# Antibody variants against a YmaF family protein

Target, a YmaF family protein from Eubacteriales: MKMHHVHNYYNKTTFDQGHTHKMRGVTSYEIPTGNSHVHSYNGVTTVDRAHVHHYSGVTGPAIPLAGGGHTHEYQGPTTIDQGHCHHYKSLTGKEKATP

Starting antibody Fv: VH: EVQLVESGGGLVQPGGSLRLSCAASGFTFSDYDMNWVRQAPGKGLEWVGEISVNLGIITTHYAESVKGRFTISRDDSKNSLYLQMNSLKTEDTAVYYCAREANYNSGYFDEDMAKQPWGQGTTVTVSS VL: DIVMTQTPLSLSVTPGQPASISCKSSQSLQFIFGLGGLNWVLQKPGQSPQRLIYEASNRASGVPDRFSGSGSGTDFTLKISRVEAEDVGVYYCMQDYGLLTFGQGTKLEIK

Computed backbone of the complex, before any changes:
């Protein structure tokens, strides 16, 4: 049985136009890239000020953690809604194995 | 272990001021957003406000009932959170708790959420 | 602000029997992939609040498995499979989807 993994992610966007949004979700399975891997992600932010933003992207390569396991950096803009967008830059949670 | 210890509560007259402190230990304080929550005698929990840092920008948010009278600040070099309370009213009488928010910008969110985020509380009494 | 409404507000339970508390939010707390921004907090008499459940269904460290959370969107439930004397206190749902808000609390008593 192949063991795949995903990462949970959580962040707050930049504070723009007097507000911010939260992002929570789960990445794709690992996508091999030579001697490392990345993950894709997509979703929608929390509702704040009666709107949301969509986001999608691909993480950076695996970053080993001192206590074992790994994480990934992800960053980008959200979509534009109501004339603005937000930015985010964060690290995923540790890998979570799936059967 | 995560520890949060509130202090600075006491008896104050309406219209007075008081500054609460919350001393943090057992985690890298500068990495965490923080909240103040209060509980009036015999009542439920009520959010007071938050202070957060995102990409170097500090923002604060307050419940409508305290906006304009309370100010949240922090001193990361002292691992301390503060609540400056001005123009106090009798309805501000409560036990005040500081609470750690899980770190949204790290790989430790689930570990943070599994832990207890609350201090022991400090009592503020506003009466004539 | 997101309004959280708990039912019932008071509950009297015979030891060993189950208990169930409902929490409804004024807007969806749903993130993509089923995770919710809903927490359950217990305040025992004379104590500080303690987290029982986070993200609708995950138990905090040290919380007995007789406590379980479920639900999504706007409707959430905390269940205690067999109430024990130590479970007495006030239970709050709390959302962290937006700025924190709490339900009114449910007082659980043993009869």
């Amino acid at each position: 049985m192949k063991m795949h993994h995903v990462h949970n992610y959580y962040n707050k966007t930049t504070f723009d136009q007097g507000h911010t949004h939260k992002m929570r979700g789960v990445t794709s399975y690992e996508i091999p890239t030579g001697n490392s891997h990345v993950h894709s992600y997509n979703g929608v932010t929390t509702v704040d000020r009666a709107h949301v933003h969509h986001y999608s992207g691909v993480t950076g390569p695996a970053i080993p953690l001192a206590g074992g396991g790994h994480t990934h950096e992800y960053q980008g803009p959200t979509t534009i809604d109501q004339g603005h967008c937000h930015h985010y830059k964060s690290l995923t949670g540790k890998e979570k194995a799936t059967p | 272990e995560v520890q949060l210890v509130e202090s600075g509560g006491g008896l104050v007259q309406p219209g007075g001021s008081l500054r609460l402190s919350c001393a943090a230990s057992g985690f890298t304080f500068s990495d965490y957003d923080m909240n103040w929550v209060r509980q009036a005698p015999g009542k439920g929990l009520e959010w007071v406000g938050e202070i957060s840092v995102n990409l170097g920008i500090i923002t604060t948010h307050y419940a409508e009932s305290v906006k304009g009278r309370f100010t949240i600040s922090r001193d990361d070099s002292k691992n301390s959170l503060y609540l400056q309370m001005n123009s106090l009213k009798t309805e501000d009488t409560a036990v005040y708790y500081c609470a750690r928010e899980a770190n949204y910008n790290s790989g430790y969110f689930d570990e943070d959420m599994a832990k207890q985020p609350w201090g022991q509380g400090t009592t503020v009494t506003v009466s004539s | 602000d997101i309004v959280m409404t708990q039912t019932p507000l008071s509950l009297s339970v015979t030891p060993g029997q189950p208990a169930s508390i409902s929490c409804k939010s004024s807007q969806s707390l749903q993130f993509i992939f089923g995770l919710g921004g809903l927490n359950w907090v217990l305040q025992k008499p004379g104590q500080s609040p303690q987290r029982l459940i986070y993200e609708a269904s995950n138990r905090a460290s040290g919380v007995p498995d007789r406590f379980s959370g479920s639900g999504s969107g706007t409707d959430f439930t905390l269940k205690i499979s067999r109430v024990e004397a130590e479970d007495v206190g006030v239970y709050y749902c709390m959302q962290d989807y937006g700025l924190l808000t709490f339900g009114q609390g449910t007082k659980l008593e043993i009869k």

The site spans target strands carrying Asn8 to Lys12, Lys22, Arg24, Leu91 and Lys96, along with loops carrying Phe15, Thr46, Val47 and Thr92 to Lys94. Binder residues take the prefix H: for the heavy chain or L: for the light chain, and unprefixed residues belong to the target. Numbering is sequential along each chain.

All structures and binding effects here are model predictions, and experiments might show something different. Each trial edits the template, meaning the best design so far.

## CDR-H3 near target Lys94 and Lys96

Trial 1. Suppose H:G107P is introduced into the starting binder. What happens to its binding?

Prediction: Probably little changes. H:Gly107 only grazes the stretch from Leu91 to Lys94, and proline brushes Lys94 alone. H:Leu55 gains contact with Lys89, but H:Tyr104 leaves Asn11 and Lys22, and H:Asp110 loses its hydrogen bond to Asn8. The rigid ring appears to find no snug seat, and the template stays.

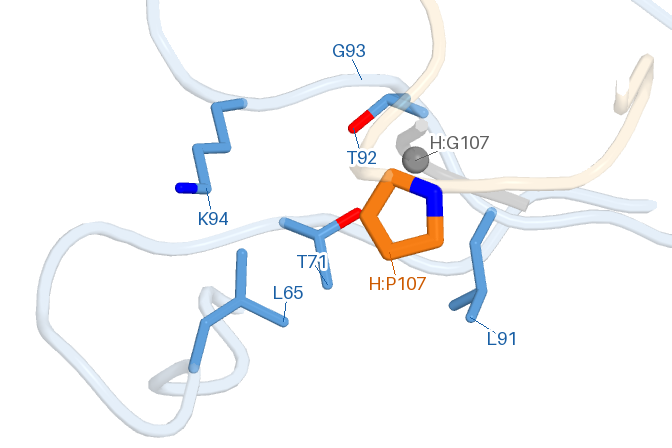
H:G107P near target Leu91 to Lys94, with the old side chain gray, the new one orange and target residues blue. In every panel, a dashed line is a polar contact in that particular model; a bond that most other predictions lack is treated as absent in the text.

Trial 2. What does H:D110E do to the interaction with the target?

Prediction: It tightens the interaction. Like aspartate, glutamate hydrogen-bonds to Asn8 and Tyr10 and forms a salt bridge with Lys96, but it also rests against Tyr10. Its extra methylene plausibly adds packing while preserving the carboxylate's partners. H:D110E enters the template.

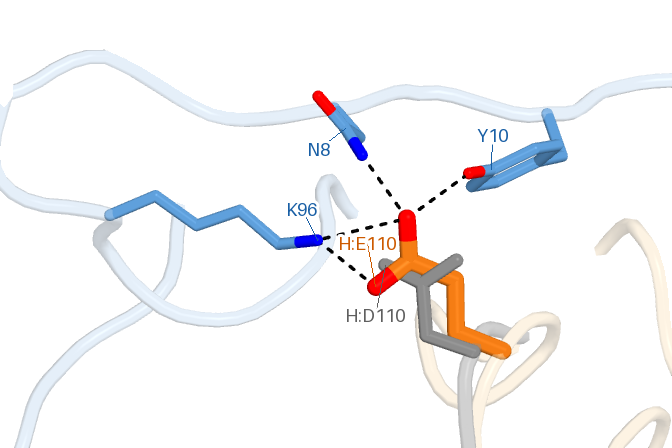
H:D110E with target Asn8, Tyr10 and Lys96.

Trial 3. Relative to the template, is the H:E110Y variant a tighter or a looser binder?

Prediction: Looser. Tyrosine gives up the contacts with Asn8, Tyr10 and Lys96 and finds no stable replacement, although L:Phe33 gains contact with Gly25. A bulky, neutral ring seems a poor substitute for a carboxylate that pairs with lysine. Glutamate stays.

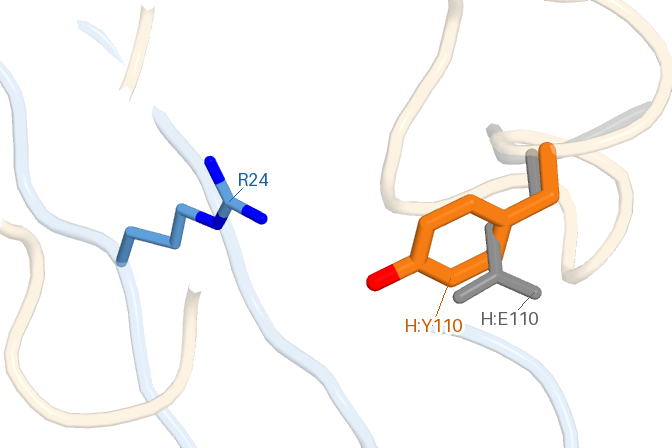
H:E110Y with target Arg24, the old binder superposed on the new pose.

## Around target Arg24, Tyr10 and Lys12

Trial 4. Suppose CDR-L3 receives L:D96T. How does binding respond?

Prediction: It probably changes little. Threonine loses the salt bridge to Arg24 but keeps the hydrogen bond from its own backbone to Lys22, while L:Phe33 gains contact with Gly25. The charge appears dispensable here, and the template is unchanged.

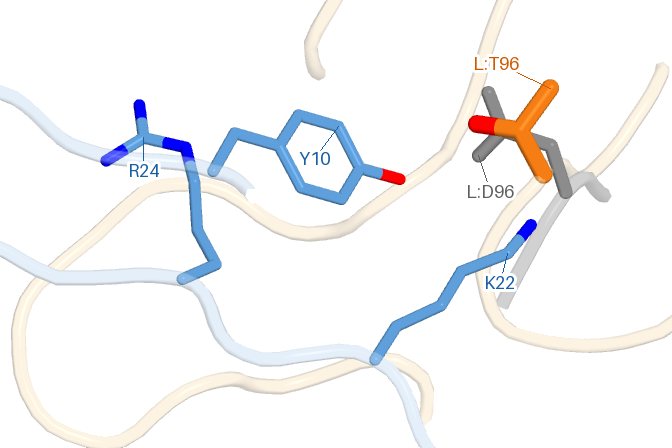
L:D96T with target Tyr10, Lys22 and Arg24.

Trial 5. What does H:F109D, in CDR-H3, do to the interaction?

Prediction: Nothing notable; the interaction holds. Phenylalanine lies against Tyr10 and Arg24, whereas aspartate has no lasting partner, and H:Glu110 loses its bond to Asn8. However, H:Ala102 and H:Tyr108 now meet Tyr10, which may make up for the missing ring. The template keeps phenylalanine.

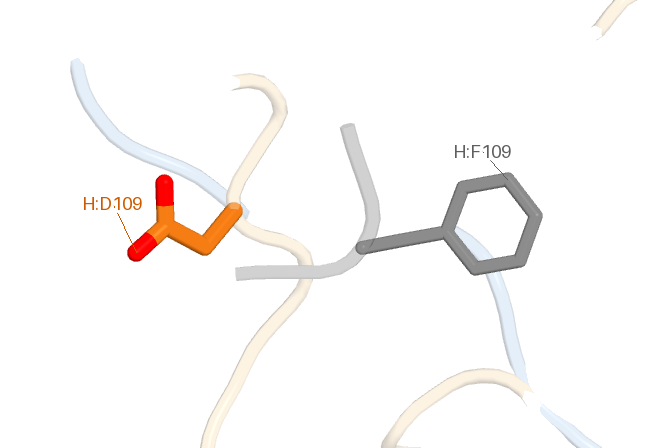
H:F109D, the old binder superposed on the new pose, with no target residue near enough to draw.

Trial 6. Does the H:E50K variant bind more tightly or more loosely than the template?

Prediction: More loosely. H:Glu50, in CDR-H2, sits just within reach of Lys12. The variant cannot be placed reliably on the target, so its contacts are unknown. Repulsion between the new lysine and Lys12 is a reasonable guess. The edit is dropped.

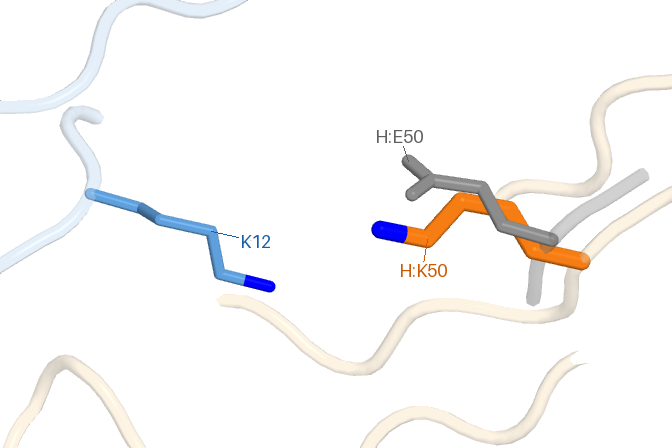
H:E50K with target Lys12.

Trial 7. Suppose H:F109E is introduced. What happens to binding?

Prediction: Probably very little. The pose shifts, and glutamate trades the ring's contacts with Tyr10 and Arg24 for a salt bridge to Lys96. H:Glu110 loses its bonds to Lys96 and Asn8, and H:Thr59 leaves Phe15. In return, H:Ser52 hydrogen-bonds to Lys12, and H:Ala102 and H:Tyr108 reach Tyr10. Gains and losses seem to cancel, and the template stands.

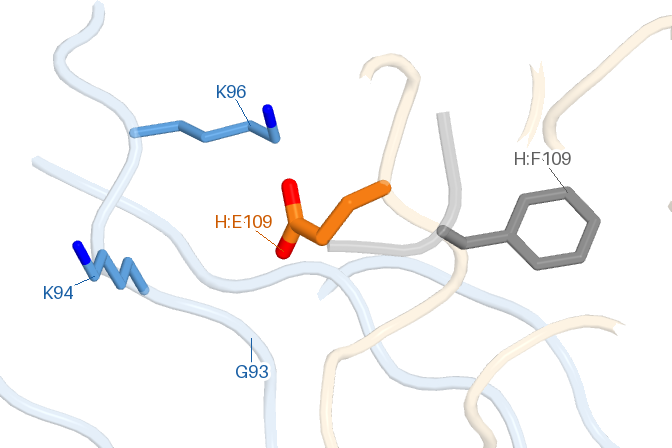
H:F109E with target Gly93, Lys94 and Lys96, the old binder superposed on the new pose.

## The light-chain loops and H:Glu110

Trial 8. How does L:Y97N, in CDR-L3, affect the interaction?

Prediction: It holds about level. Tyrosine leans on Thr46 and hydrogen-bonds to the Val47 backbone. Asparagine keeps the Thr46 contact and bonds to Arg24 instead. Elsewhere, H:Asn105 engages Asn11 and Lys12 and L:Leu35 meets Val26, while L:Phe31 leaves Arg24 and L:Gly98 loses its bond to Lys22. This looks like an even exchange, and tyrosine stays.

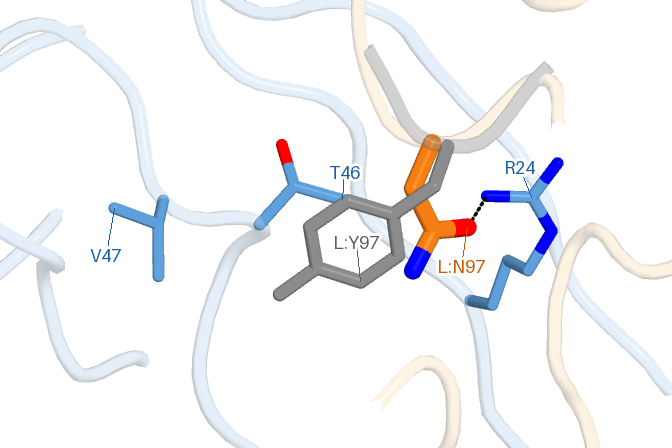
L:Y97N with target Arg24, Thr46 and Val47.

Trial 9. Is the L:F33I variant a tighter or a looser binder than the template?

Prediction: Neither; affinity is about the same. This CDR-L1 phenylalanine rests on Val26, while the shorter isoleucine makes no persistent contact. New backbone hydrogen bonds from H:Tyr104 to Asn11 and H:Ser106 to Ser90 may compensate, as may L:Ile32 settling against Gly25. The edit is not kept.

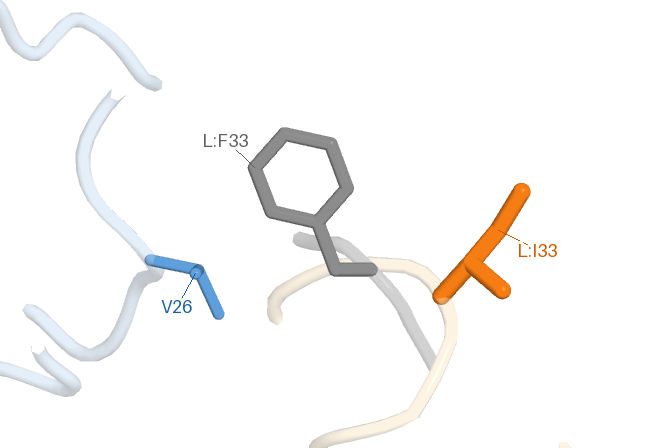
L:F33I with target Val26.

Trial 10. Suppose the binder takes H:E110I. What becomes of its binding?

Prediction: It probably weakens. Isoleucine still touches Tyr10, but its hydrocarbon side chain cannot form glutamate's hydrogen bonds or the Lys96 salt bridge. H:Ser52 gains a bond to Lys12, apparently too little to compensate. Packing alone seems insufficient at this position, so glutamate remains.

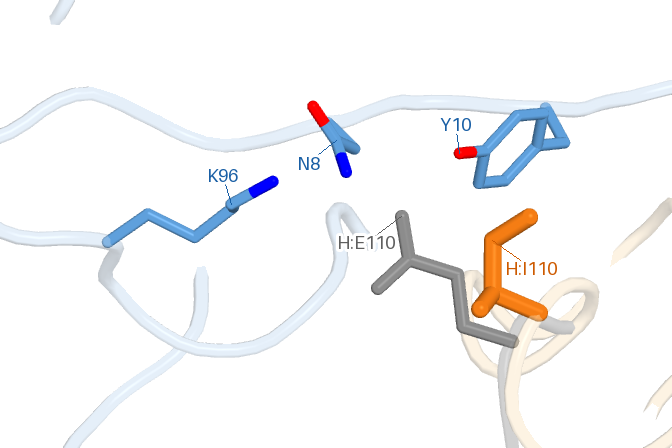
H:E110I with target Asn8, Tyr10 and Lys96.

Trial 11. What does L:Y97S do to the interaction?

Prediction: It loosens the interaction. Serine hydrogen-bonds to Arg24 but loses the Thr46 packing and the Val47 bond. Asparagine makes a similar trade while retaining Thr46, which suggests that reaching Thr46 matters. The template keeps tyrosine.

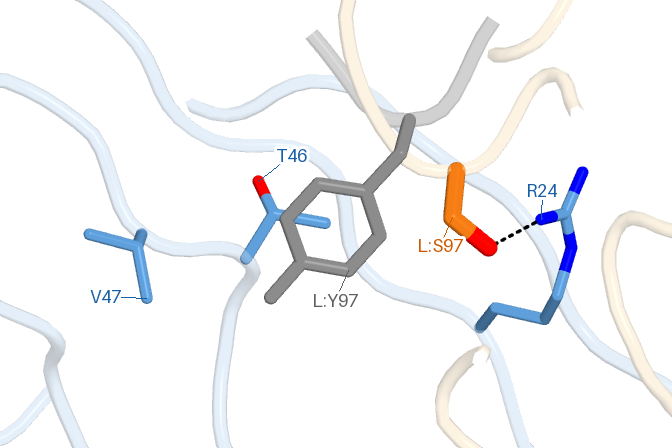
L:Y97S with target Arg24, Thr46 and Val47.

## The middle of CDR-H3

Trial 12. Compared with the template, does H:N105Y give a tighter or a looser binder?

Prediction: Tighter. Asparagine only skims Asn11, Lys12 and Lys89 to Leu91, and tyrosine skims the same residues except Lys89. These contacts do not explain the gain. H:N105Y joins H:D110E in the template.

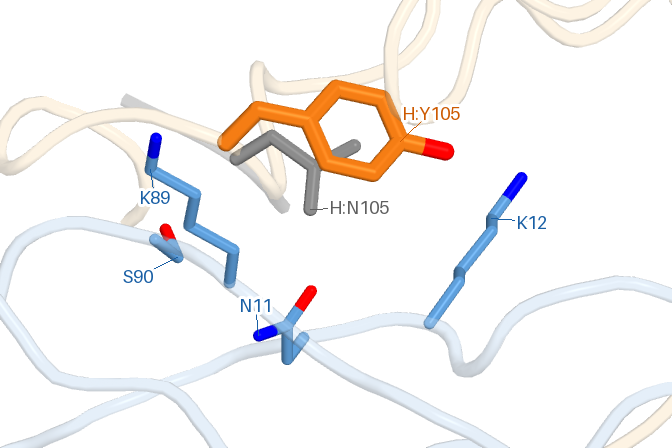
H:N105Y with target Asn11, Lys12, Lys89 and Ser90.

Trial 13. Suppose H:G107N is introduced. What happens to binding?

Prediction: It likely weakens. Where glycine grazes Leu91 to Lys94, asparagine hydrogen-bonds to Asn8 and the Glu95 backbone and lies against Lys96. The pose shifts, bringing H:Asn54 to Ser90 and H:Leu55 to Glu73 and Ser90. H:Asn54 loses its bonds to the backbone of Lys12 and Thr13, and H:Tyr104 leaves Lys12. The disruption around Lys12 may outweigh the new contacts, and the edit is dropped.

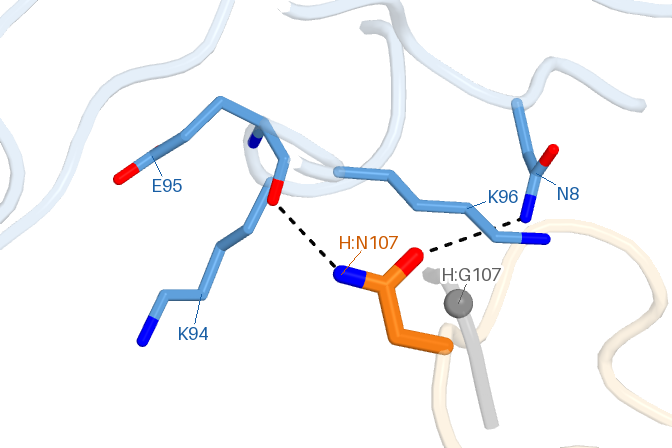
H:G107N with target Asn8, Lys94, Glu95 and Lys96, the old binder superposed on the new pose.

Trial 14. What does H:G107P do to the interaction in the present template?

Prediction: It tightens it greatly. In place of glycine's glancing contacts, proline nestles against Leu65, Thr71 and Leu91 and makes a backbone-to-backbone hydrogen bond with Lys94, although H:Tyr104 loses its backbone bond to Ser90. The ring plausibly covers a largely nonpolar patch while stiffening the loop.

The same edit is neutral in trial 1, so its benefit appears to depend on H:D110E, H:N105Y or both. H:G107P is carried forward.

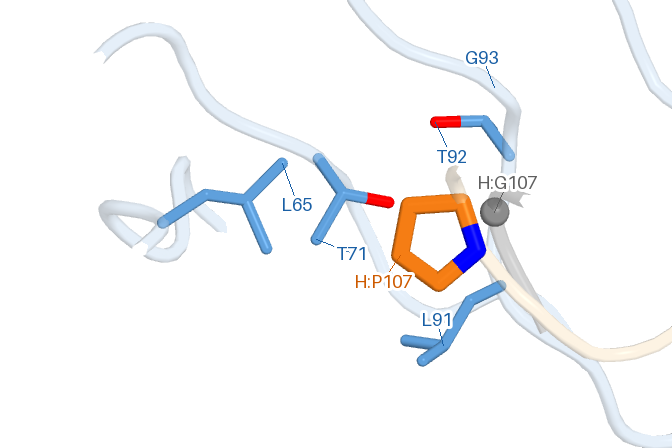
H:G107P with target Leu65, Thr71 and Leu91 to Gly93.

Trial 15. Relative to this template, is the H:F109E variant a tighter or a looser binder?

Prediction: Far looser. Phenylalanine now lies against Asn8, Tyr9, Tyr10 and Gly93, whereas glutamate finds no stable partner. The pose shifts, separating H:Tyr104 from Lys12 and H:Tyr105 from Asn11 and breaking the bond between H:Pro107 and Lys94. Contacts gained elsewhere with Lys12, Thr14 and Lys22 do not make up for this. Though replaceable in trials 5 and 7, the ring seems to support the loop's present arrangement, and it stays.

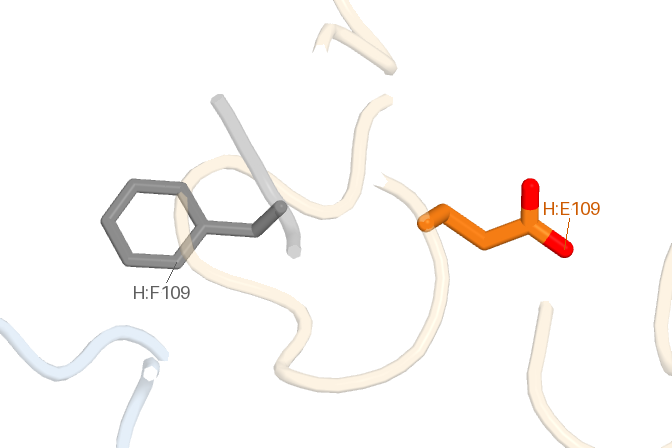
H:F109E, the old binder superposed on the new pose, with no target residue near enough to draw.

## Beside target Lys12, Thr46 and Lys94

Trial 16. Suppose CDR-H2 receives H:S52T. How does binding respond?

Prediction: Probably hardly at all. Serine and threonine both make only slight contact with Lys12, so the added methyl group appears to find nothing useful. The template is unchanged.

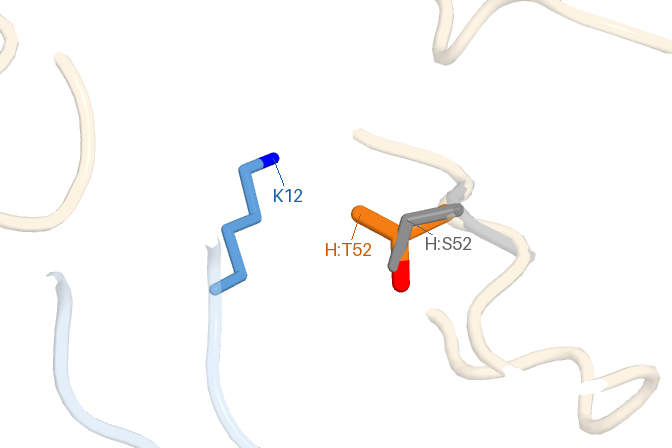
H:S52T with target Lys12.

Trial 17. What does L:Y97S do to the interaction in the present template?

Prediction: It loosens it. Tyrosine's hold on Thr46 and Val47 gives way to faint contacts with Lys22, Arg24 and Thr46. Although H:Tyr108 gains contact with Leu65 and L:Leu35 with Gly25, serine again seems too small for this position. Tyrosine stays.

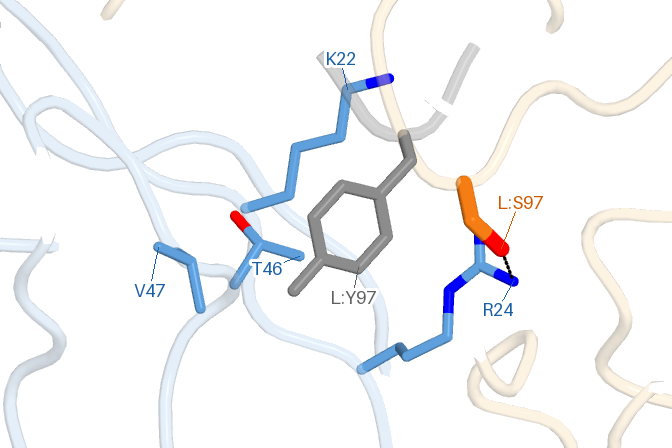
L:Y97S with target Lys22, Arg24 and Thr46.

Trial 18. Does H:Y108N, in CDR-H3, give a tighter or a looser binder than the template?

Prediction: Neither; affinity roughly matches. Tyrosine lies against Lys94, while asparagine hydrogen-bonds to it. Lysine offers both a hydrocarbon stem and polar groups, so either contact may serve. The template keeps tyrosine.

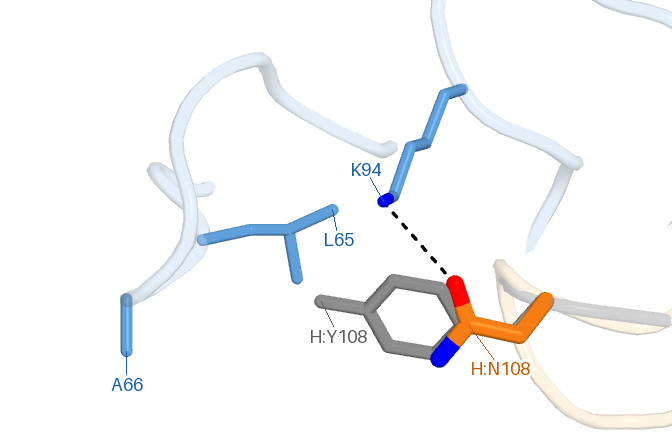
H:Y108N with target Leu65, Ala66 and Lys94.

## The whole interface

The best design overall carries H:D110E, H:N105Y and H:G107P, and is predicted to bind far better than the start.

Its sequence: VH: EVQLVESGGGLVQPGGSLRLSCAASGFTFSDYDMNWVRQAPGKGLEWVGEISVNLGIITTHYAESVKGRFTISRDDSKNSLYLQMNSLKTEDTAVYYCAREANYYSPYFEEDMAKQPWGQGTTVTVSS VL: DIVMTQTPLSLSVTPGQPASISCKSSQSLQFIFGLGGLNWVLQKPGQSPQRLIYEASNRASGVPDRFSGSGSGTDFTLKISRVEAEDVGVYYCMQDYGLLTFGQGTKLEIK

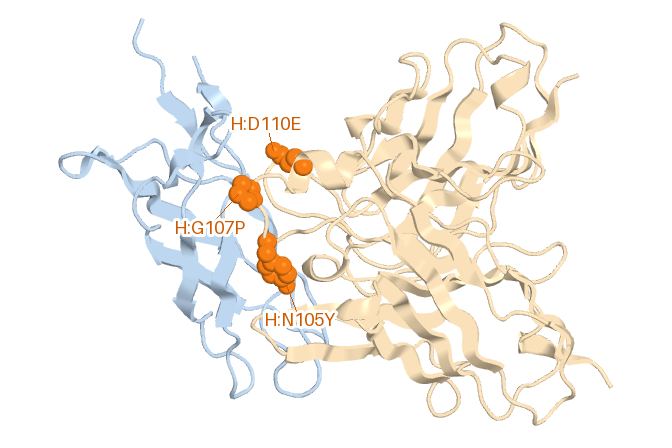
The final complex, with the target pale blue, the binder pale orange and side chains that differ from the start as orange spheres.

The predictions favor a CDR-H3 that combines close packing with a well-placed acid. That means proline at H:107 against Leu65, Thr71 and Leu91, phenylalanine at H:109 over Asn8 to Tyr10, and glutamate at H:110 reaching Asn8 and Lys96. Tyrosine is favored at H:105, where it rests on Asn11 in the final complex, though the reason is uncertain. These preferences are best taken together, since the proline and phenylalanine show their value only in the later templates.

Beyond that loop, the modelled interface surrounds Lys12 with the acids H:Asp33, H:Glu50 and H:Glu101, of which only H:Glu50 is tested. At L:97 it favors a side chain that reaches Thr46, such as tyrosine or asparagine. Positions H:52, H:108, L:33 and L:96 each tolerate the one substitution tried.

The predictions argue against lysine at H:50, asparagine at H:107, tyrosine or isoleucine at H:110, serine at L:97, and glutamate at H:109 once the proline is in place.